# Side-chain swaps in a minibinder against a Francisellaceae cupin

The target is a cupin type-2 domain-containing protein from Francisellaceae. The binding site lies mostly on its β-strands, which offer aromatic and aliphatic side chains and some accessible backbone, with polar and charged loops around them.

Target sequence: MIKQTSINVYDLEPKNSNQEIFTDLFKSDDIRIEKIISYGQVTPADQPYIQAHDEWVVVLKGQARLKLEDKYYTLKQGQHLFIAKNTRHWVTFTTNPTIWLAIHFGRL

The binder has 67 residues and meets the site with two helices and the loop between them.

Starting sequence: STPAEKAARERRKQKSPAELRAMLAKVRRKAEELGQTVVQLTGEDLDEVLAIVAELHEIAIEERADL

The two are predicted to dock like this:
Amino acid sequence: MIKQTSINVYDLEPKNSNQEIFTDLFKSDDIRIEKIISYGQVTPADQPYIQAHDEWVVVLKGQARLKLEDKYYTLKQGQHLFIAKNTRHWVTFTTNPTIWLAIHFGRL
Amino acid sequence: STPAEKAARERRKQKSPAELRAMLAKVRRKAEELGQTVVQLTGEDLDEVLAIVAELHEIAIEERADL
């Protein structure tokens, strides 16, 4: 069997976009791993994320800022943040581009 | 090393999906213990996470190819 090419999480395809690009890298009953490319997008202030599962996120390229409840966090390259379940959060700034790796834990 | 020891080392290099998930669970627990704080991964720790992700991704591709 010929394996598909190994993933390089740092690849940018497309190089620029009006929308974030989400790529599922692995999905099971209790873990989902995705690569995210942001091109300067942010979360609308009236549409926070909130989820019933834990998430771990790291910035692989660029930098981003998140608001978790009433606190702000800046993630530079190589920095990670744990987002506990039931935490309202927003992405408030991303560089163009920003590459993230996100791991979601628990039944999804 | 004996042939049995060599085979065991070769088998250990091919981690199972359960082993890979357990390694990620340790990453999650460490991150949870640090709380909601920004933490810098060392280059070696980041490489380890990326290697785990790459192996899980290859397993997912192989499972789809079997359909």

All structures and binding effects here are computed, so however reasonable they look, they remain predictions. Each mutant is made from the running best, initially the starting design, and compared with it. Swaps always refer to binder positions.

## V39L/V53Y

Val39, in the loop, pairs its backbone with that of target His80 and rests against the same residue. Val53, on helix 2, sits among target Leu25, Ile33 and Leu101. The mutant scores far below the start, and no reliable complex emerges. Tyrosine may be too large for that hydrophobic patch, though the two swaps cannot be separated.

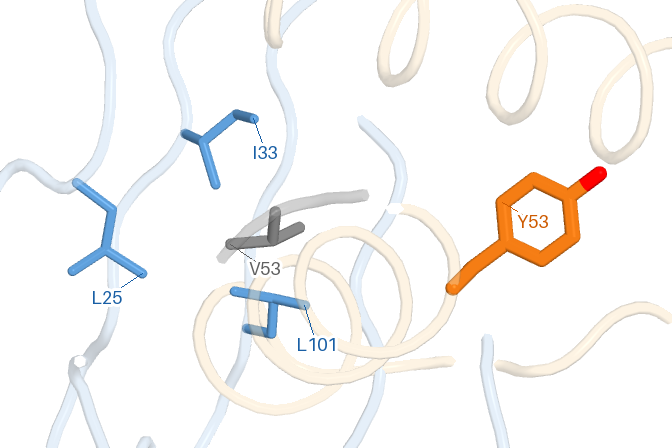
V53Y laid onto the earlier pose, with the old side chain gray, the new one orange, and target Leu25, Ile33 and Leu101 blue. Each close-up shows one of several predicted models, with close polar atoms joined by dashes; the text counts only contacts that most of the models share.

## R28M/T37V

Arg28, on helix 1, forms a salt bridge with target Asp54 and leans on target Phe105, while loop residue Thr37 only grazes target Tyr73, His80 and Leu81. Predicted affinity falls sharply, and the binder's placement becomes uncertain. Methionine cannot replace the salt bridge, a plausible cause, but T37V may contribute.

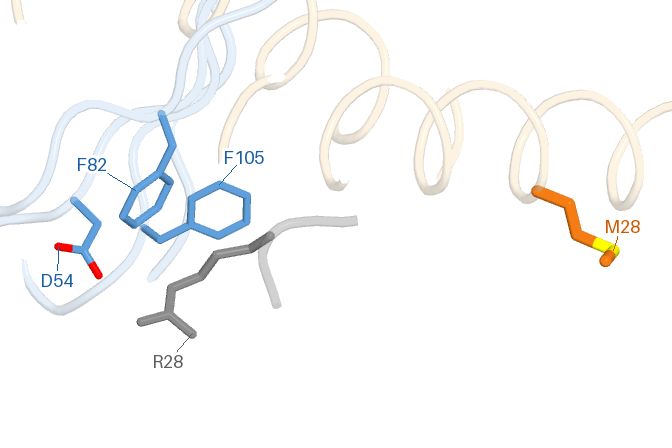
R28M laid onto the earlier pose, beside target Asp54, Phe82 and Phe105.

## V27M/Q36E

Val27, on helix 1, touches target Trp56. Gln36, in the loop, contacts target Leu68 and makes a backbone hydrogen bond to target Tyr73. This mutant scores far above the start and becomes the running best.

Met27 now lies against target His80, Glu36 has no lasting partner, and binder Pro17 picks up target Phe26. The longer, flexible methionine may fit this surface better, but the contacts do not readily explain so large a gain, and neither swap can take sole credit.

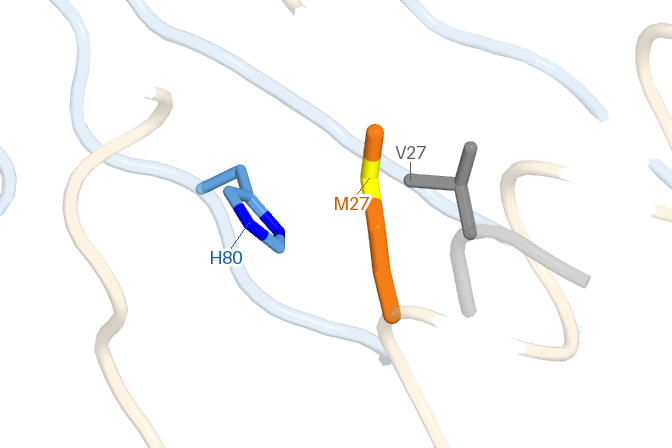
V27M beside target His80, with the old binder laid onto the new pose.

## L50Y

Leu50, on helix 2, nestles against target Val9 and Tyr10. With tyrosine there, predicted affinity falls steeply. No dependable pose remains to inspect, but the space probably suits a branched aliphatic group and cannot take a long, rigid ring with a polar tip.

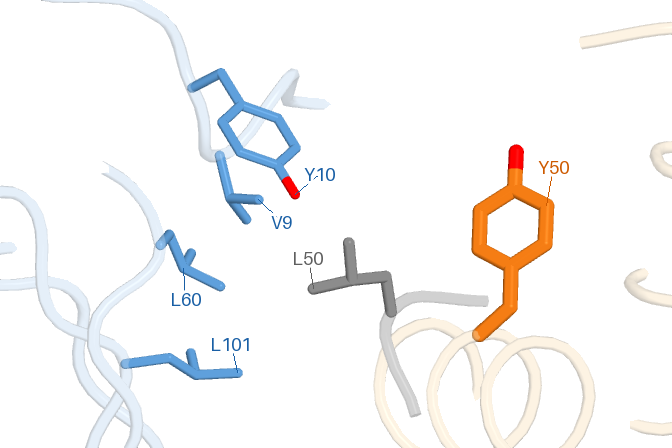
L50Y laid onto the earlier pose, among target Val9, Tyr10, Leu60 and Leu101.

## E58G

Glu58, on helix 2, only brushes target Ser6 in the running best. The mutant scores about level and is not kept. Glycine makes no persistent contact, which suggests that the glutamate adds little.

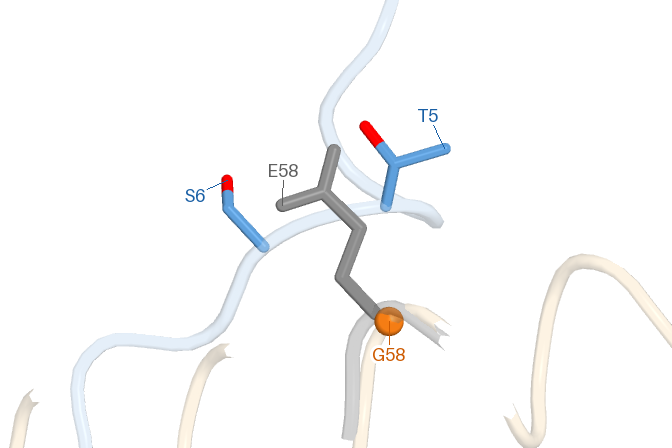
E58G near target Thr5 and Ser6.

## L46K/V53N

Both positions are on helix 2, where Leu46 lightly touches target Tyr10 and Leu60, and Val53 presses on target Ile33 and Leu101. The pair scores far below the running best, with no convincing bound arrangement. Both swaps put polar groups near hydrophobic surface, where shedding water is costly, so either could be responsible.

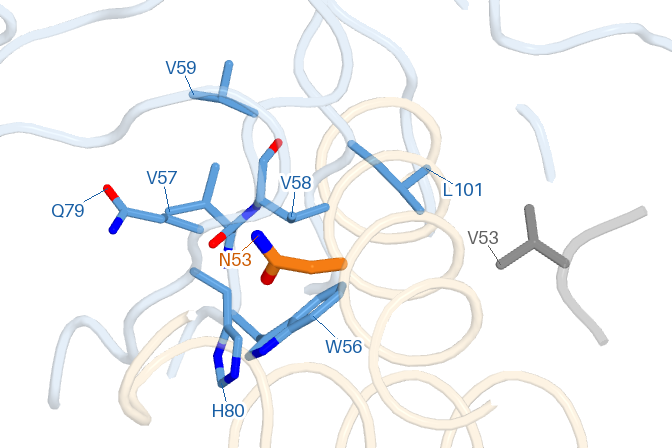
V53N laid onto the earlier pose, with target residues including Trp56, Val58, His80 and Leu101.

## T37I/V38E

In the loop, Thr37 contacts target Tyr73, and Val38 lies across target Tyr73, Leu75 and Gln79. Predicted affinity falls a long way. Ile37 keeps Tyr73 and adds target Leu81, while Glu38 keeps Tyr73 and Leu75, loses Gln79 and hydrogen-bonds to the backbone of target Thr74. Partly burying a carboxylate likely costs more than the new contacts return, although V38E is not tested alone.

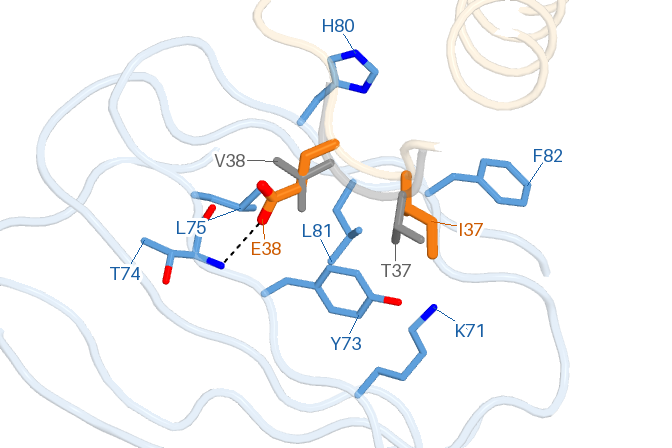
T37I/V38E with target residues including Tyr73, Thr74, Leu75 and Leu81.

## L20A/V49F

Leu20, on helix 1, covers target Ile31 and Ile103, and Val49, on helix 2, meets target Trp56. The mutant scores below the running best. Ala20 scarcely reaches Ile31, whereas Phe49 spreads over target Trp56, Leu101 and Ile103. Binder Arg21 and Gln40 gain contacts too. Perhaps these cannot make up for the lost leucine, or perhaps the ring crowds the interface.

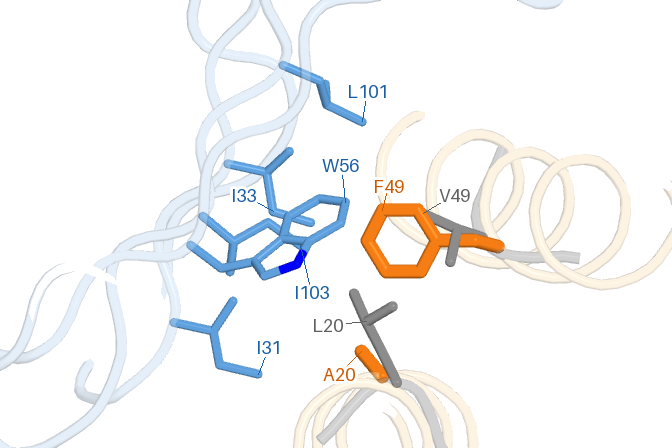
L20A/V49F with target Ile31, Ile33, Trp56, Leu101 and Ile103.

## T37P

Thr37 rests on target Tyr73. Predicted affinity is essentially unchanged by proline, and threonine stays. Pro37 touches the same ring, so the loop apparently needs neither a hydroxyl nor a backbone NH here.

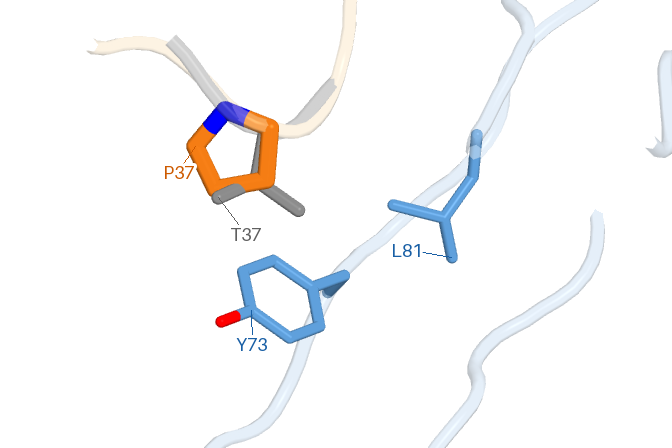
T37P beside target Tyr73 and Leu81.

## H57F

His57, on helix 2, sits against target Ile7 and Leu25 and hydrogen-bonds to the Leu25 backbone. The swap scores far below the running best. Phenylalanine keeps both packing partners but cannot make the hydrogen bond, and binder Pro17, Met27 and Val38 lose contacts elsewhere. The likely trouble is a target backbone group left covered and without a partner.

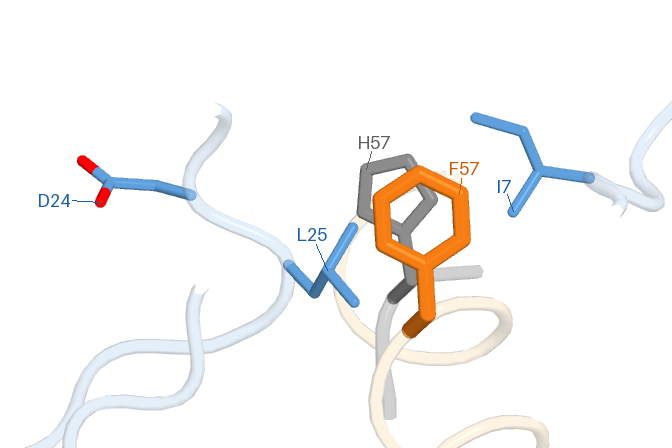
H57F with target Ile7, Asp24 and Leu25.

## M23F

Met23, on helix 1, has no stable contact with the target. Predicted affinity rises with phenylalanine, and this mutant becomes the running best. Phe23 reaches target Trp56, binder Leu20 and Leu56 both gain target Ile33, and binder Arg21 pairs with target Asp30, though binder Pro17 and Leu50 give up some packing. A stiff aromatic ring against the tryptophan probably helps seat the helices.

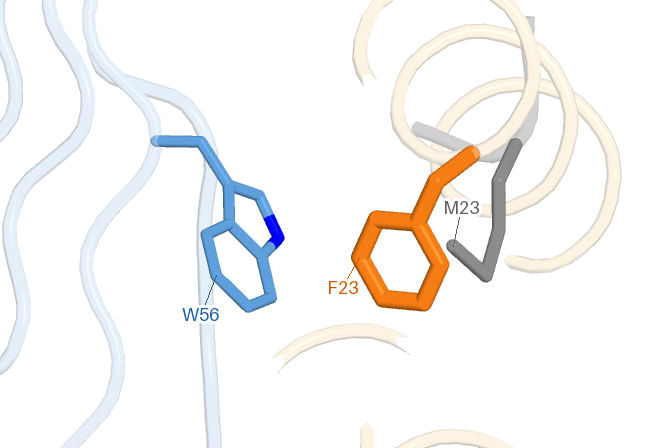
M23F beside target Trp56.

## H57N

His57 still contacts target Ile7 and Leu25 and bonds to the Leu25 backbone. Asparagine scores on a par with it and is not carried forward. Asn57 hydrogen-bonds to the backbone of both target residues and still touches Leu25. Set beside H57F, this suggests that hydrogen bonding matters more here than having a ring.

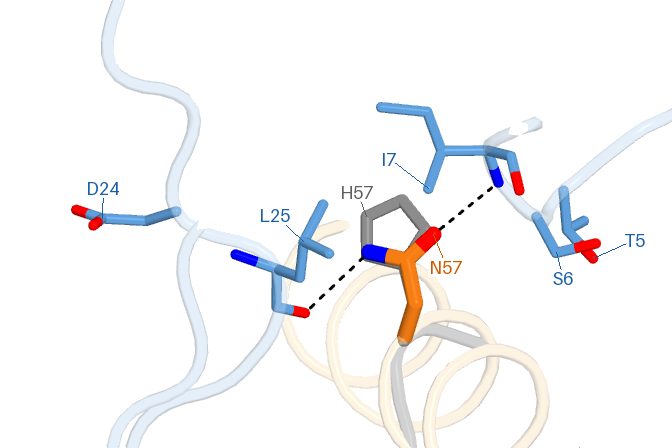
H57N with target Thr5, Ser6, Ile7, Asp24 and Leu25.

## V39I

Val39 holds target His80 through backbone pairing and packing. Predicted affinity holds steady, so valine remains. Isoleucine preserves both interactions, as one might expect of another β-branched residue suited to an extended backbone.

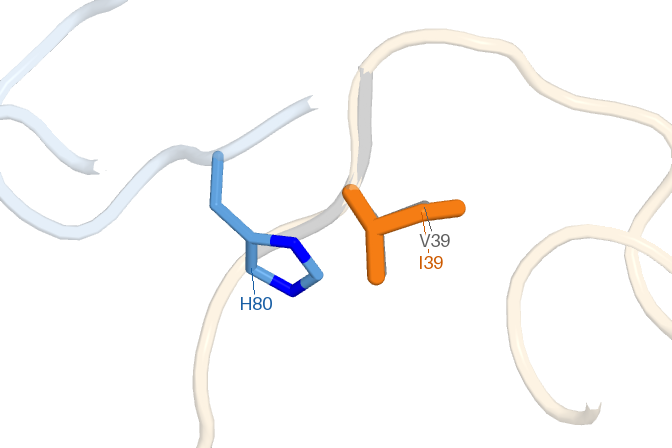
V39I beside target His80.

## R21K

Arg21, on helix 1, forms a salt bridge with target Asp30. The mutant scores about the same, leaving the running best in place. Lysine keeps the bridge and also touches target Ile31, so either positive side chain seems to serve.

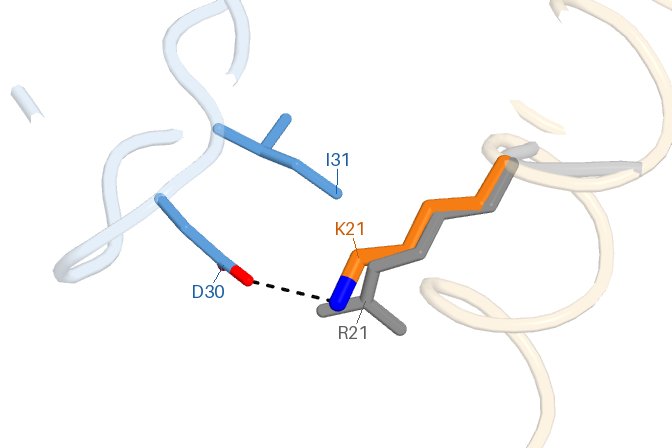
R21K with target Asp30 and Ile31.

## F23L/M27Q

Phe23 lies on target Trp56, and Met27 by now spans target Trp56, His80 and Phe82. Predicted affinity falls. Leu23 finds no consistent contact, Gln27 only skims His80, and binder Leu20 and Leu56 lose target Ile33, although other contacts appear. The loss of the ring is a likely contributor, since it mirrors M23F, but glutamine may share the blame.

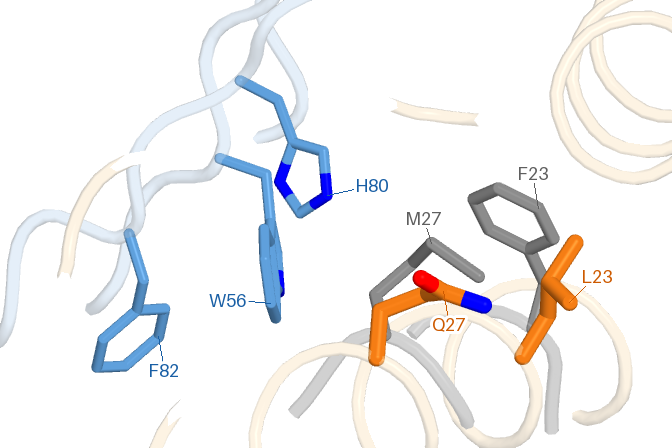
F23L/M27Q with target Trp56, His80 and Phe82.

## L46R

Leu46 makes only glancing contact with target Tyr10 and Leu60. The arginine mutant scores far below the running best and cannot be placed with confidence. Such light contacts do not explain the size of the drop. A long charged side chain may be unwelcome near this hydrophobic surface, or leucine may support the binder's own fold; either would also fit L46K/V53N.

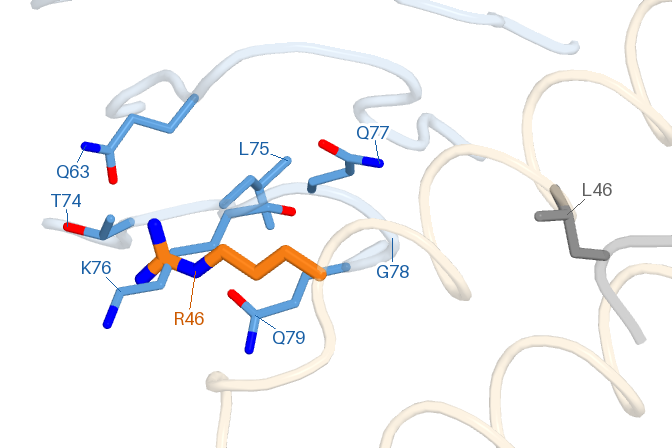
L46R laid onto the earlier pose, with target Gln63 and the stretch from Thr74 to Gln79.

## M27E

Met27 lies across target Trp56, His80 and Phe82. With glutamate, predicted affinity hardly moves, and methionine is retained. Glu27 loses Trp56 but stays against His80 and Phe82 and hydrogen-bonds to the histidine, which may offset the lost packing.

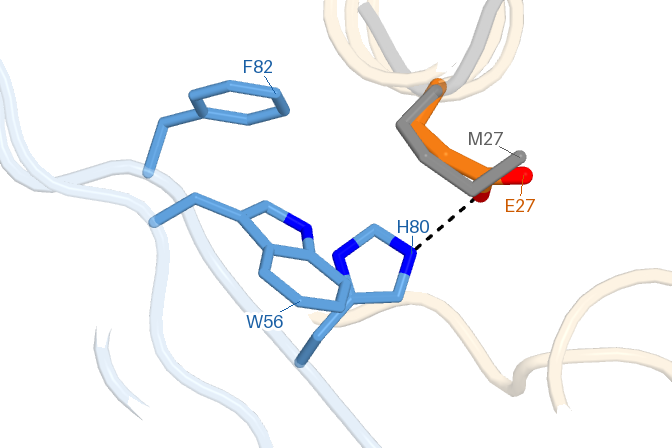
M27E with target Trp56, His80 and Phe82.

## P17K

Pro17, on helix 1, is only in marginal contact with target Ile31. The mutant scores above the running best and replaces it. Lys17 runs along target Phe26 and Ile31, hydrogen-bonds to target Ser28 and forms a salt bridge with target Asp30. Binder Lys13 also gains Phe26. Lysine seems well matched to this rim, with its hydrocarbon stem over the hydrophobic strands and its charged tip at the acidic loop.

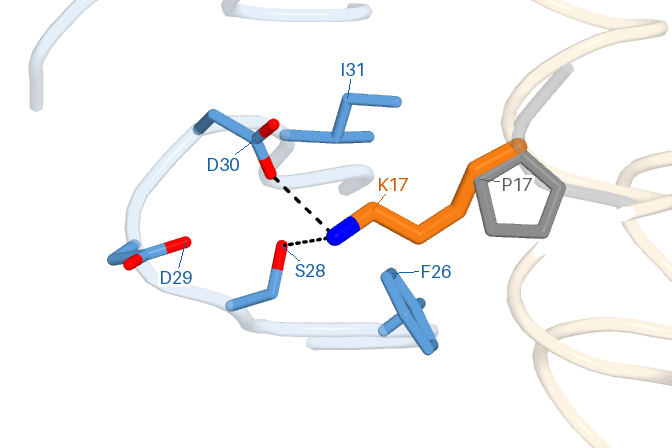
P17K with target Phe26, Ser28, Asp29, Asp30 and Ile31.

## E58Q

Glu58 now sits at the fringe of target Lys3, Gln4 and Thr5. The swap leaves predicted affinity much as it was and is not adopted. Gln58 just brushes Gln4 and Thr5, and, as with glycine, the charge appears dispensable.

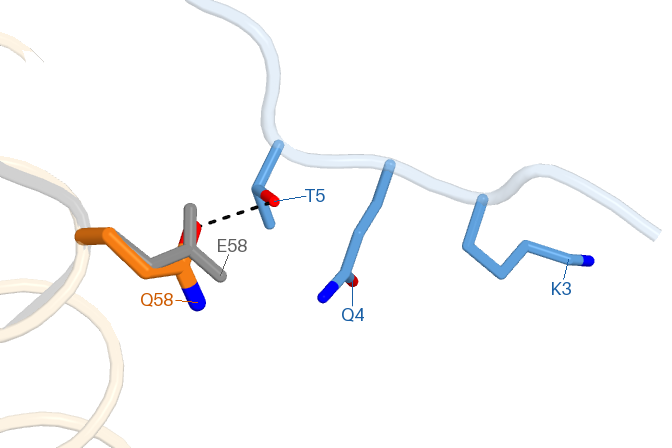
E58Q near target Lys3, Gln4 and Thr5.

## The best design and what the target favors

The best design overall carries P17K/M23F/V27M/Q36E. It scores far above the start, and its interface is modelled with confidence.

Final sequence: STPAEKAARERRKQKSKAELRAFLAKMRRKAEELGETVVQLTGEDLDEVLAIVAELHEIAIEERADL

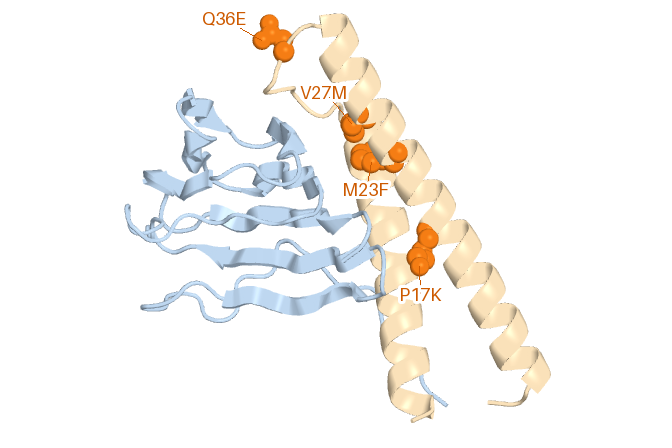
The whole final complex, with the target pale blue, the binder pale orange and the side chains that differ from the start as orange spheres.

The predictions favor a closely fitted hydrophobic centre. Binder Phe23, Leu24, Met27, Leu41 and Val49 surround target Trp56, with an aromatic ring preferred at 23, while 27 accepts methionine or a glutamate that bonds to target His80. Aliphatic side chains are favored at binder positions 20, 38, 46, 50 and 53, though only 46 and 50 are tested by single swaps.

Around that centre, the favored designs satisfy the target's polar groups. Binder Val39 and Leu41 pair backbone to backbone with target His80 and Gly78, and binder position 57 does best with a hydrogen-bonding side chain, histidine or asparagine. Positive residues at binder positions 17 and 21 meet target Asp30, and binder Arg28 meets target Asp54. There is latitude elsewhere in the binder, with proline tolerated at 37, isoleucine at 39, and glycine or glutamine at 58.

The predictions argue against arginine at binder position 46, tyrosine at 50 and phenylalanine at 57. Paired swaps add less certain warnings against a bulky or polar residue at 53, a charge at 38, removing the charge at 28, and trimming 20 while enlarging 49.